The starting design is a 126-residue nanobody that sits against several helices and neighbouring loop residues of an Rha family transcriptional regulator from Aquitalea sp. USM4. All structures and outcomes here are computed predictions, untested by experiment.

Target sequence: MEPIDKAISLAGNPTRLAKLVGLSQPTVRAWKLREKRIEADNVLKVSAALGYQVTPHELRPDIYPFETDAIPHEFREVLKEGK

Starting design: EVQLQASGGGLVQAGGSLRLSCAASGRLASKANSAWFRQAPGKEREFVTAISRSGGRTSYTDSVKGRFTISRDNAKNTVYLEMNSLKPEDTAVYYCATSFFLFDDVSDDGDNYLYWGQGTQVTVSS

Predicted structure:
């Protein structure tokens, strides 16, 4: 499953993800349809809003090259336990 | 993911008190900010109160200030709503919700809340 598809699924649907992070539904739908890549500013919003269940590295490895980039320390331990 | 169980609702006379509980489970339960919303029949859901993950920040809608107190016990992953001086207009289903948005902060916007409990009915008779 592609990281953006996982993010949409965790939120429920594209409309819910858009509302969760304060964006329009068409913006999220463009990501789902692969019409646009998720923008750098929006990577952090989406990842944080989902409790880092999809990481900045997963969404944009070209911008966040390490697995734990931009993940607060307290989330890293919990997410390892969930593997 | 976080599962939420709201409880403590019931029937009470005006001027009375109730204590609601929202128990959270799941591996992210300890990492979430929490809020209470309520919805009366025929009305839109409205914000009541919120508490940040650490408990260091709280917010209350104007109509409940001085009467309602939100608190949390992080050892039990449970958020409480103490409701005093209840009025008939407080009658509603009360929902608890959790958010990771804003990290350790509060929001009065229900769209910022990812996981929701099933609700508990509060009925205040006149």
């Amino acid at each position: 499953m592609e990281p953006i598809d996982k993010a949409i699924s965790l939120a429920g649907n594209p409309t819910r993800l858009a509302k969760l992070v304060g964006l329009s539904q068409p913006t999220v739908r463009a990501w789902k349809l692969r019409e646009k890549r998720i923008e750098a500013d929006n990577v952090l919003k989406v990842s944080a809003a989902l409790g880092y269940q999809v990481t900045p590295h997963e969404l944009r490895p070209d911008i966040y090259p390490f697995e734990t980039d931009a993940i607060p320390h307290e989330f890293r331990e919990v997410l390892k336990e969930g593997k | 993911e976080v599962q939420l169980q709201a409880s403590g609702g019931g029937l009470v006379q005006a001027g009375g008190s109730l204590r609601l509980s929202c128990a959270a489970s799941g591996r992210l339960a300890s990492k979430a900010n929490s809020a209470w919303f309520r919805q009366a029949p025929g009305k839109e859901r409205e914000f009541v109160t919120a508490i940040s993950r650490s408990g260091g920040r709280t917010s209350y809608t104007d109509s409940v200030k001085g009467r309602f107190t939100i608190s949390r016990d992080n050892a039990k992953n449970t958020v409480y709503l103490e409701m005093n001086s209840l009025k008939p207009e407080d009658t509603a289903v009360y929902y608890c919700a959790t958010s990771f948005f804003l990290f350790d902060d509060v929001s009065d916007d229900g769209d910022n809340y990812l996981y929701w409990g099933q609700g508990t009915q509060v009925t205040v008779s006149s």

Numbering runs sequentially along each chain and follows no antibody scheme. The binder's CDR1 lies against target Q53, E74, F75, V78 and G82, while CDR2 reaches E74. CDR3 spans target R16, K19 and L20, the region from A49 to Q53, and P72, E74 and F75. Binder E1, in the framework, adds a backbone hydrogen bond to target Q53. Every mutation is made in the binder, on the best design so far, called the template.

## Design 1

Q: R27 rests on target V78 and G82, F100 on A49, G51 and F75, and L114 on L20 and L50. What does R27I+F100P+L114E do?

A: Predicted affinity falls steeply, and no reliable binding mode emerges. Proline may distort CDR3, and glutamate puts a charge against two leucines, but the three effects cannot be separated.

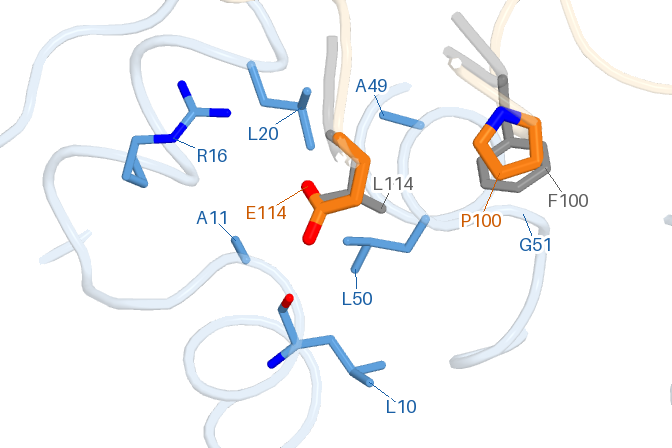
L114E and F100P overlaid on the template's pose near target L20, A49 and L50, with old side chains gray, new ones orange and target residues blue. These views use one predicted model apiece and draw its polar contacts as dashes; the text counts only contacts that most of the models share.

## Design 2

Q: F103 lies against target P72, E74 and F75. How does F103W fare?

A: It scores about level with the template, which stays. Tryptophan keeps only the P72 contact, suggesting that the other two are not critical.

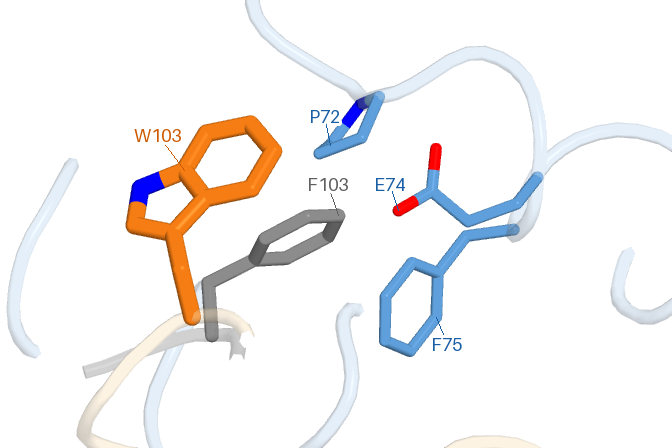
F103W beside target P72, E74 and F75.

## Design 3

Q: L114 touches target L20 and L50. What happens with its isomer, in L114I?

A: The result is a predicted loss. I114 keeps L20 but not L50, which binder F100 now touches. Both isomers are hydrophobic, so side-chain shape probably matters here.

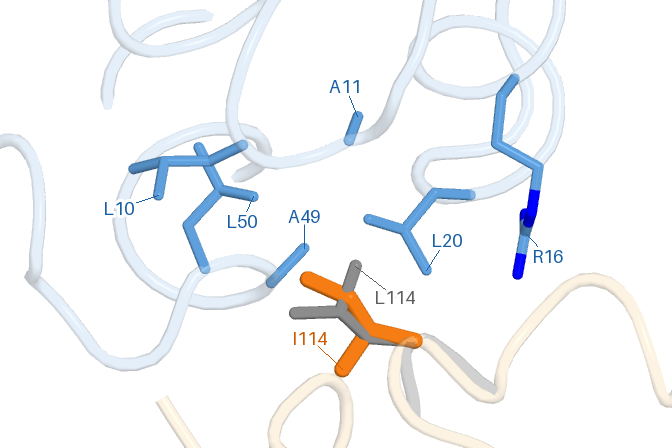
L114I near target L20 and L50.

## Design 4

Q: R53, in CDR2, forms a salt bridge with target E74. What follows from R53S?

A: Predicted affinity is essentially unchanged, and the template is kept. Serine makes no lasting contact. Binder K31 loses its hydrogen bond to target E74 and F103 leaves P72 and E74, while K31 gains target V78 and L102 gains A48. The salt bridge seems dispensable, or the new packing offsets its loss.

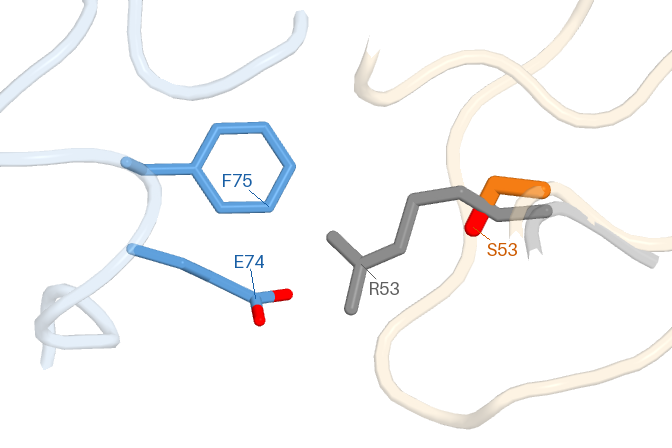
R53S beside target E74 and F75.

## Design 5

Q: Y115 hydrogen-bonds to target Q53. How does Y115M compare?

A: It is predicted to impair binding. Methionine has no hydroxyl and finds no stable partner, a likely cause. Binder L28 and F100 also leave target F75 and F103 leaves P72, although L102 picks up A48.

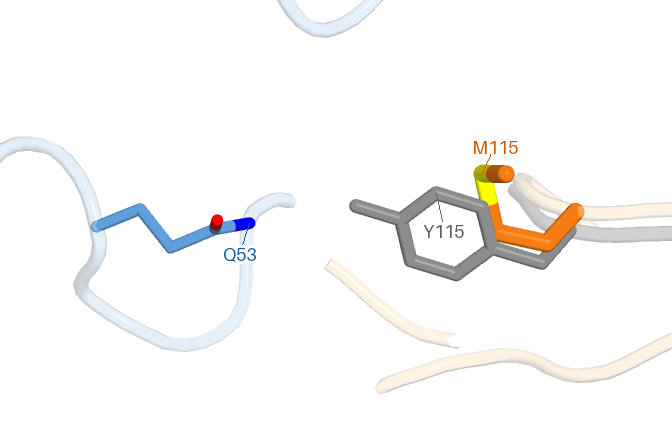
Y115M beside target Q53.

## Design 6

Q: The ring of F100 covers target A49, G51 and F75. What does F100K bring?

A: It brings a large predicted loss. The nanobody can no longer be placed with confidence, plausibly because a flexible, charged chain replaces a ring on a mostly nonpolar patch.

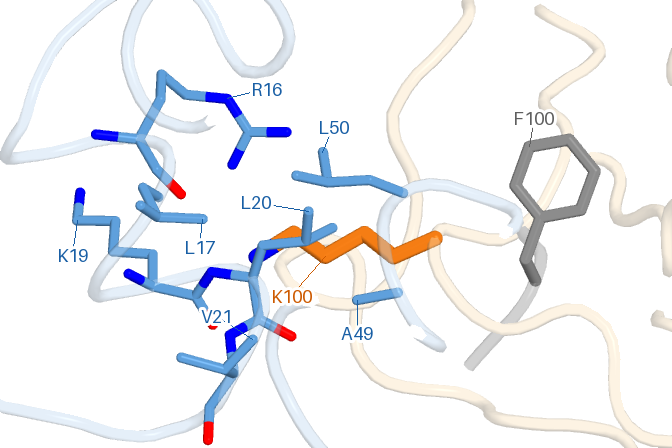
F100K overlaid on the template's pose near target L20, A49 and L50.

## Design 7

Q: R27 touches target V78 and G82, R53 pairs with E74, and Y113 makes a backbone hydrogen bond to R16. Where does R27N+R53P+Y113H land?

A: It scores far below the template, with no dependable model of the complex. Proline could strain CDR2, but any of the three mutations may be responsible.

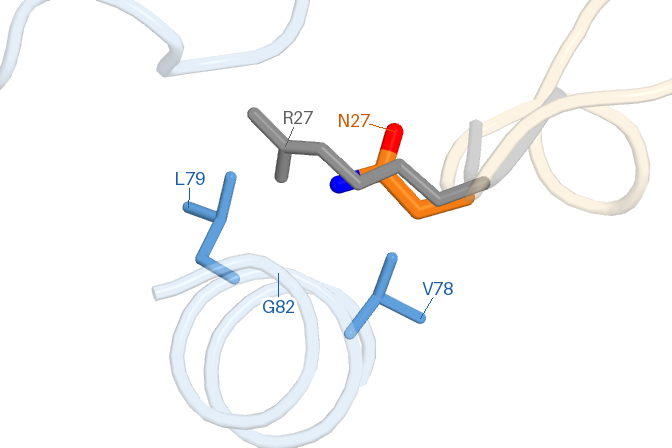
R27N near target V78, L79 and G82.

## Design 8

Q: F100S puts a small polar residue where phenylalanine meets target A49, G51 and F75. What is the effect?

A: Predicted affinity falls sharply, and the binder's placement becomes uncertain. Serine is uncharged, so losing the large nonpolar ring appears to be enough.

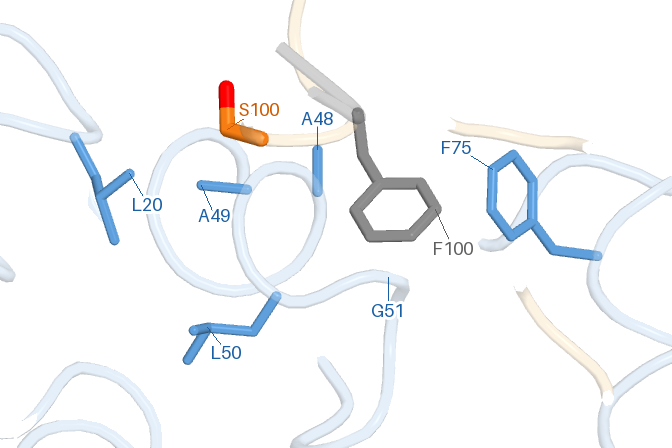
F100S near target A49, G51 and F75.

## Design 9

Q: R27 rests on target V78 and G82. K31 touches target E74 and F75 and hydrogen-bonds to the E74 backbone, while F101 only grazes L20, A48 and A49. What does R27L+K31I+F101L do?

A: It gives a large predicted gain and becomes the template. L27 touches target V78, I31 lies on F75 and V78, and L101 settles against A49. Binder L28 trades target F75 for G51, and F103 leaves P72 and F75. Aliphatic side chains probably suit these nonpolar helix surfaces, though this design alone cannot divide the credit.

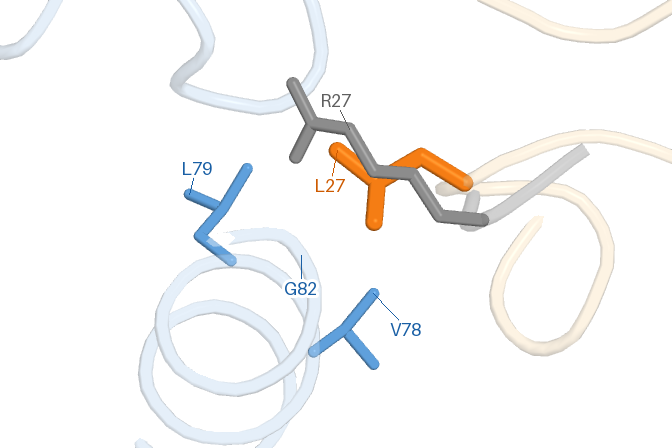
R27L near target V78, L79 and G82.

## Design 10

Q: D111 leans on target K19. How does D111Q fare?

A: It scores below the new template. Q111 keeps K19 and adds a backbone hydrogen bond to target R16, and binder F103 regains F75. Losing a negative charge beside the lysine may outweigh these additions.

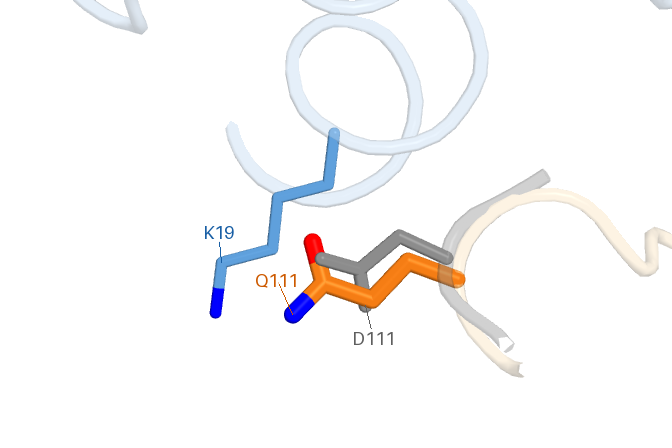
D111Q beside target K19.

## Design 11

Q: R53 pairs with target E74, N112 hydrogen-bonds to the backbone of target L20, and Y115 to Q53. What comes of R53K+N112F+Y115V?

A: The combination is predicted to impair binding severely, and no trustworthy arrangement is found. Neither the phenylalanine nor the valine side chain can replace the old hydrogen bonds, which may contribute, but no mutation is isolated.

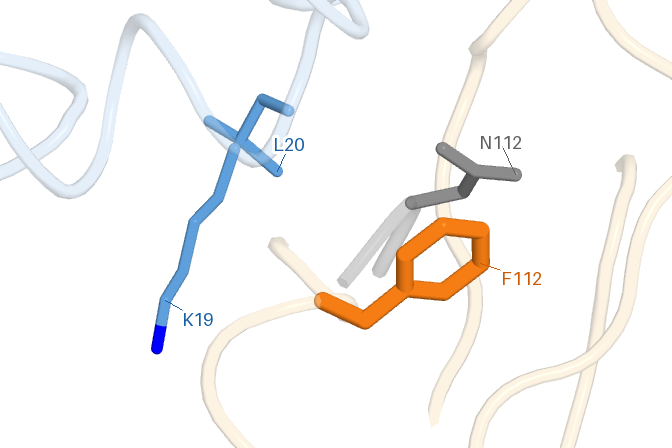
N112F beside target K19 and L20.

## Design 12

Q: L101 sits against target A49. What happens when L101F restores the starting residue?

A: A large predicted loss follows. The ring merely brushes target A48, so the smaller leucine seems to fit this helix better. The reversal shows that L101 matters in the model, at least alongside L27 and I31.

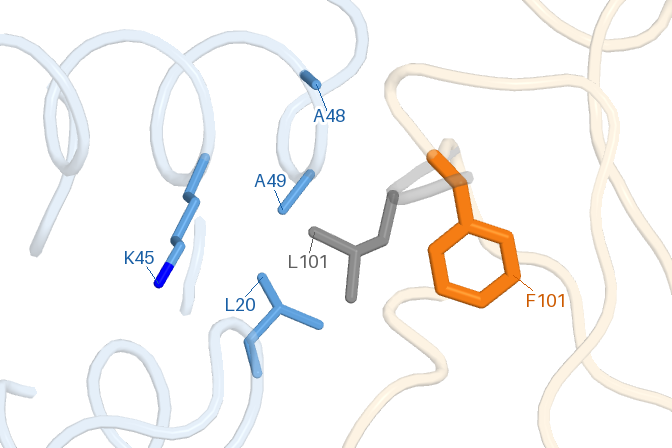
L101F near target K45, A48 and A49.

## Design 13

Q: In this template, F100 contacts target G51 and F75. How does F100E compare?

A: It scores far below the template and has no well-defined position on the target. Positive, neutral polar and negative replacements all fare alike, which points to a need for nonpolar bulk.

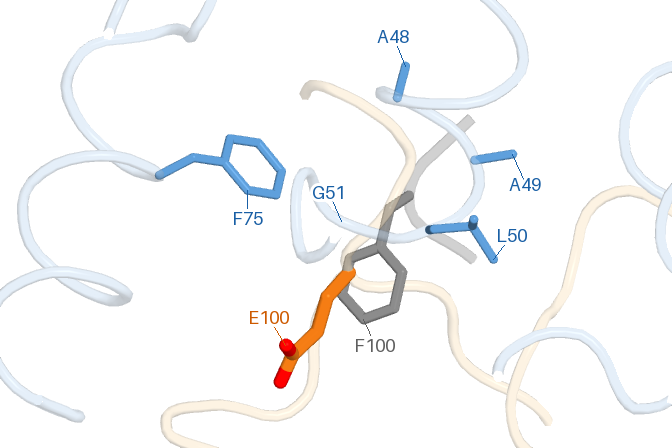
F100E overlaid on the template's pose near target A49, G51 and F75.

## Design 14

Q: L114 lies against target L20 and L50. What does L114Y do?

A: Predicted affinity falls a long way, and the complex cannot be modelled reliably. Tyrosine's rigid ring and hydroxyl probably fit poorly in the space leucine occupies.

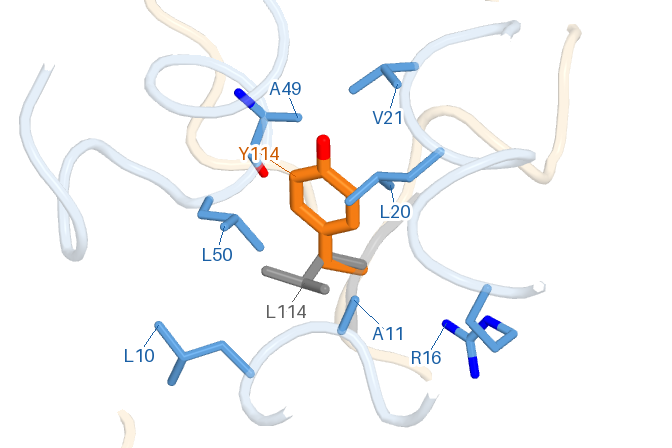
L114Y overlaid on the template's pose near target R16, L20 and L50.

## Design 15

Q: Y113 now only skims target R16 and L20. What is the effect of Y113W?

A: The mutation is predicted to impair binding. W113 makes a backbone hydrogen bond to R16, and binder L28 and F100 gain target V78 and L50 respectively. These added contacts do not explain the loss.

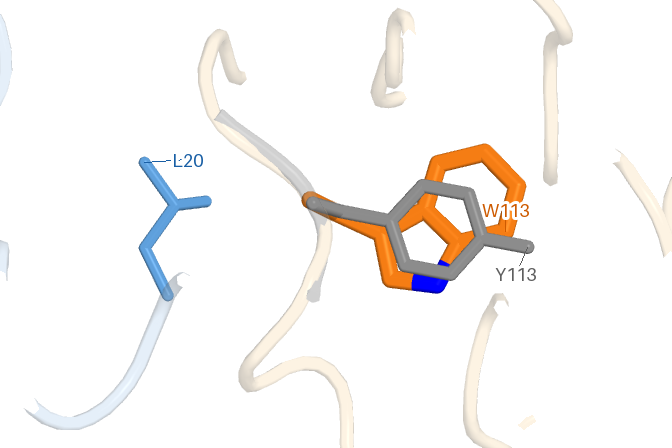
Y113W beside target L20.

## Design 16

Q: L114 still touches target L20 and L50. How does L114I behave with L27, I31 and L101 in the binder?

A: Here the predicted loss is large. I114 keeps both partners, so the contacts offer no explanation, though branching nearer the backbone may worsen the fit.

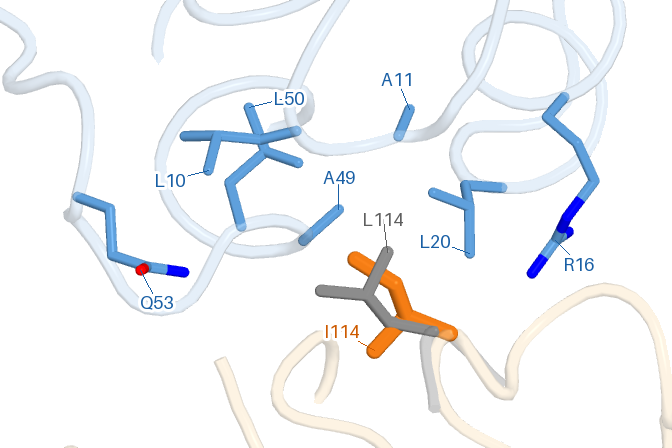
L114I near target L20, L50 and Q53.

## Design 17

Q: Y115 hydrogen-bonds to target Q53. Where does Y115Q land?

A: It scores far below the template. Q115 holds no lasting contact, although binder F100 gains target A49 and L50. Like methionine, glutamine may lack the reach and rigidity to engage Q53.

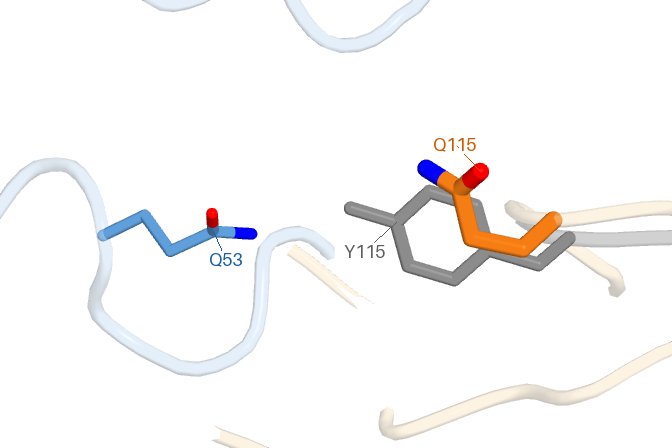
Y115Q beside target Q53.

## Design 18

Q: R53 makes its salt bridge with target E74. What follows from R53W?

A: Predicted affinity rises, and the mutation is kept. W53 lies against E74, while binder L28 regains target F75 and F103 regains P72 and F75. Since serine made little difference on the earlier template, the gain probably comes from the broad ring and the packing around it more than from removing the charge.

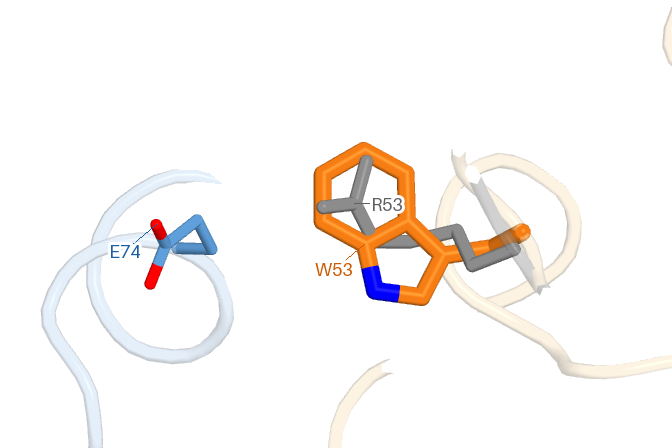
R53W beside target E74.

## What this target wants

The best design overall is design 18, which carries R27L+K31I+R53W+F101L. It scores far above the starting design, and its interface is predicted with confidence.

Final design: EVQLQASGGGLVQAGGSLRLSCAASGLLASIANSAWFRQAPGKEREFVTAISWSGGRTSYTDSVKGRFTISRDNAKNTVYLEMNSLKPEDTAVYYCATSFLLFDDVSDDGDNYLYWGQGTQVTVSS

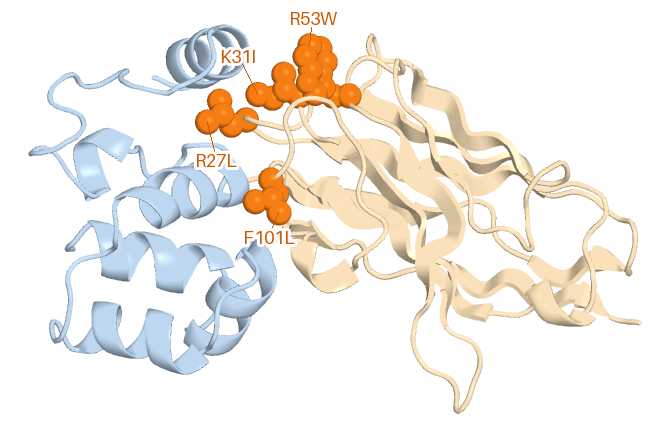
The whole final complex, with the target pale blue, the binder pale orange and the side chains of R27L+K31I+R53W+F101L as orange spheres.

The predictions favor closely fitted nonpolar side chains in CDR3: F100 on target G51 and F75, L101 on A49, and L114 on L20 and L50. In CDR1, L28 touches target G51, Q53 and F75, and aliphatic L27 and I31 cover the F75 and V78 patch, although neither mutation is tested alone. At binder position 53, tryptophan against target E74 is preferred to a salt bridge, while position 103 accepts either phenylalanine or tryptophan in the starting design.

Among the binder's polar residues, the predictions favor Y115 bonded to target Q53 and an acidic D111 beside K19. E1 and N112 supply further hydrogen bonds whose individual worth is untested.

They argue against polar or charged residues at 100, phenylalanine at 101, tryptophan at 113, isoleucine or tyrosine at 114, and methionine or glutamine at 115. On this target, a well-matched shape appears to count for more than extra bulk or extra contacts.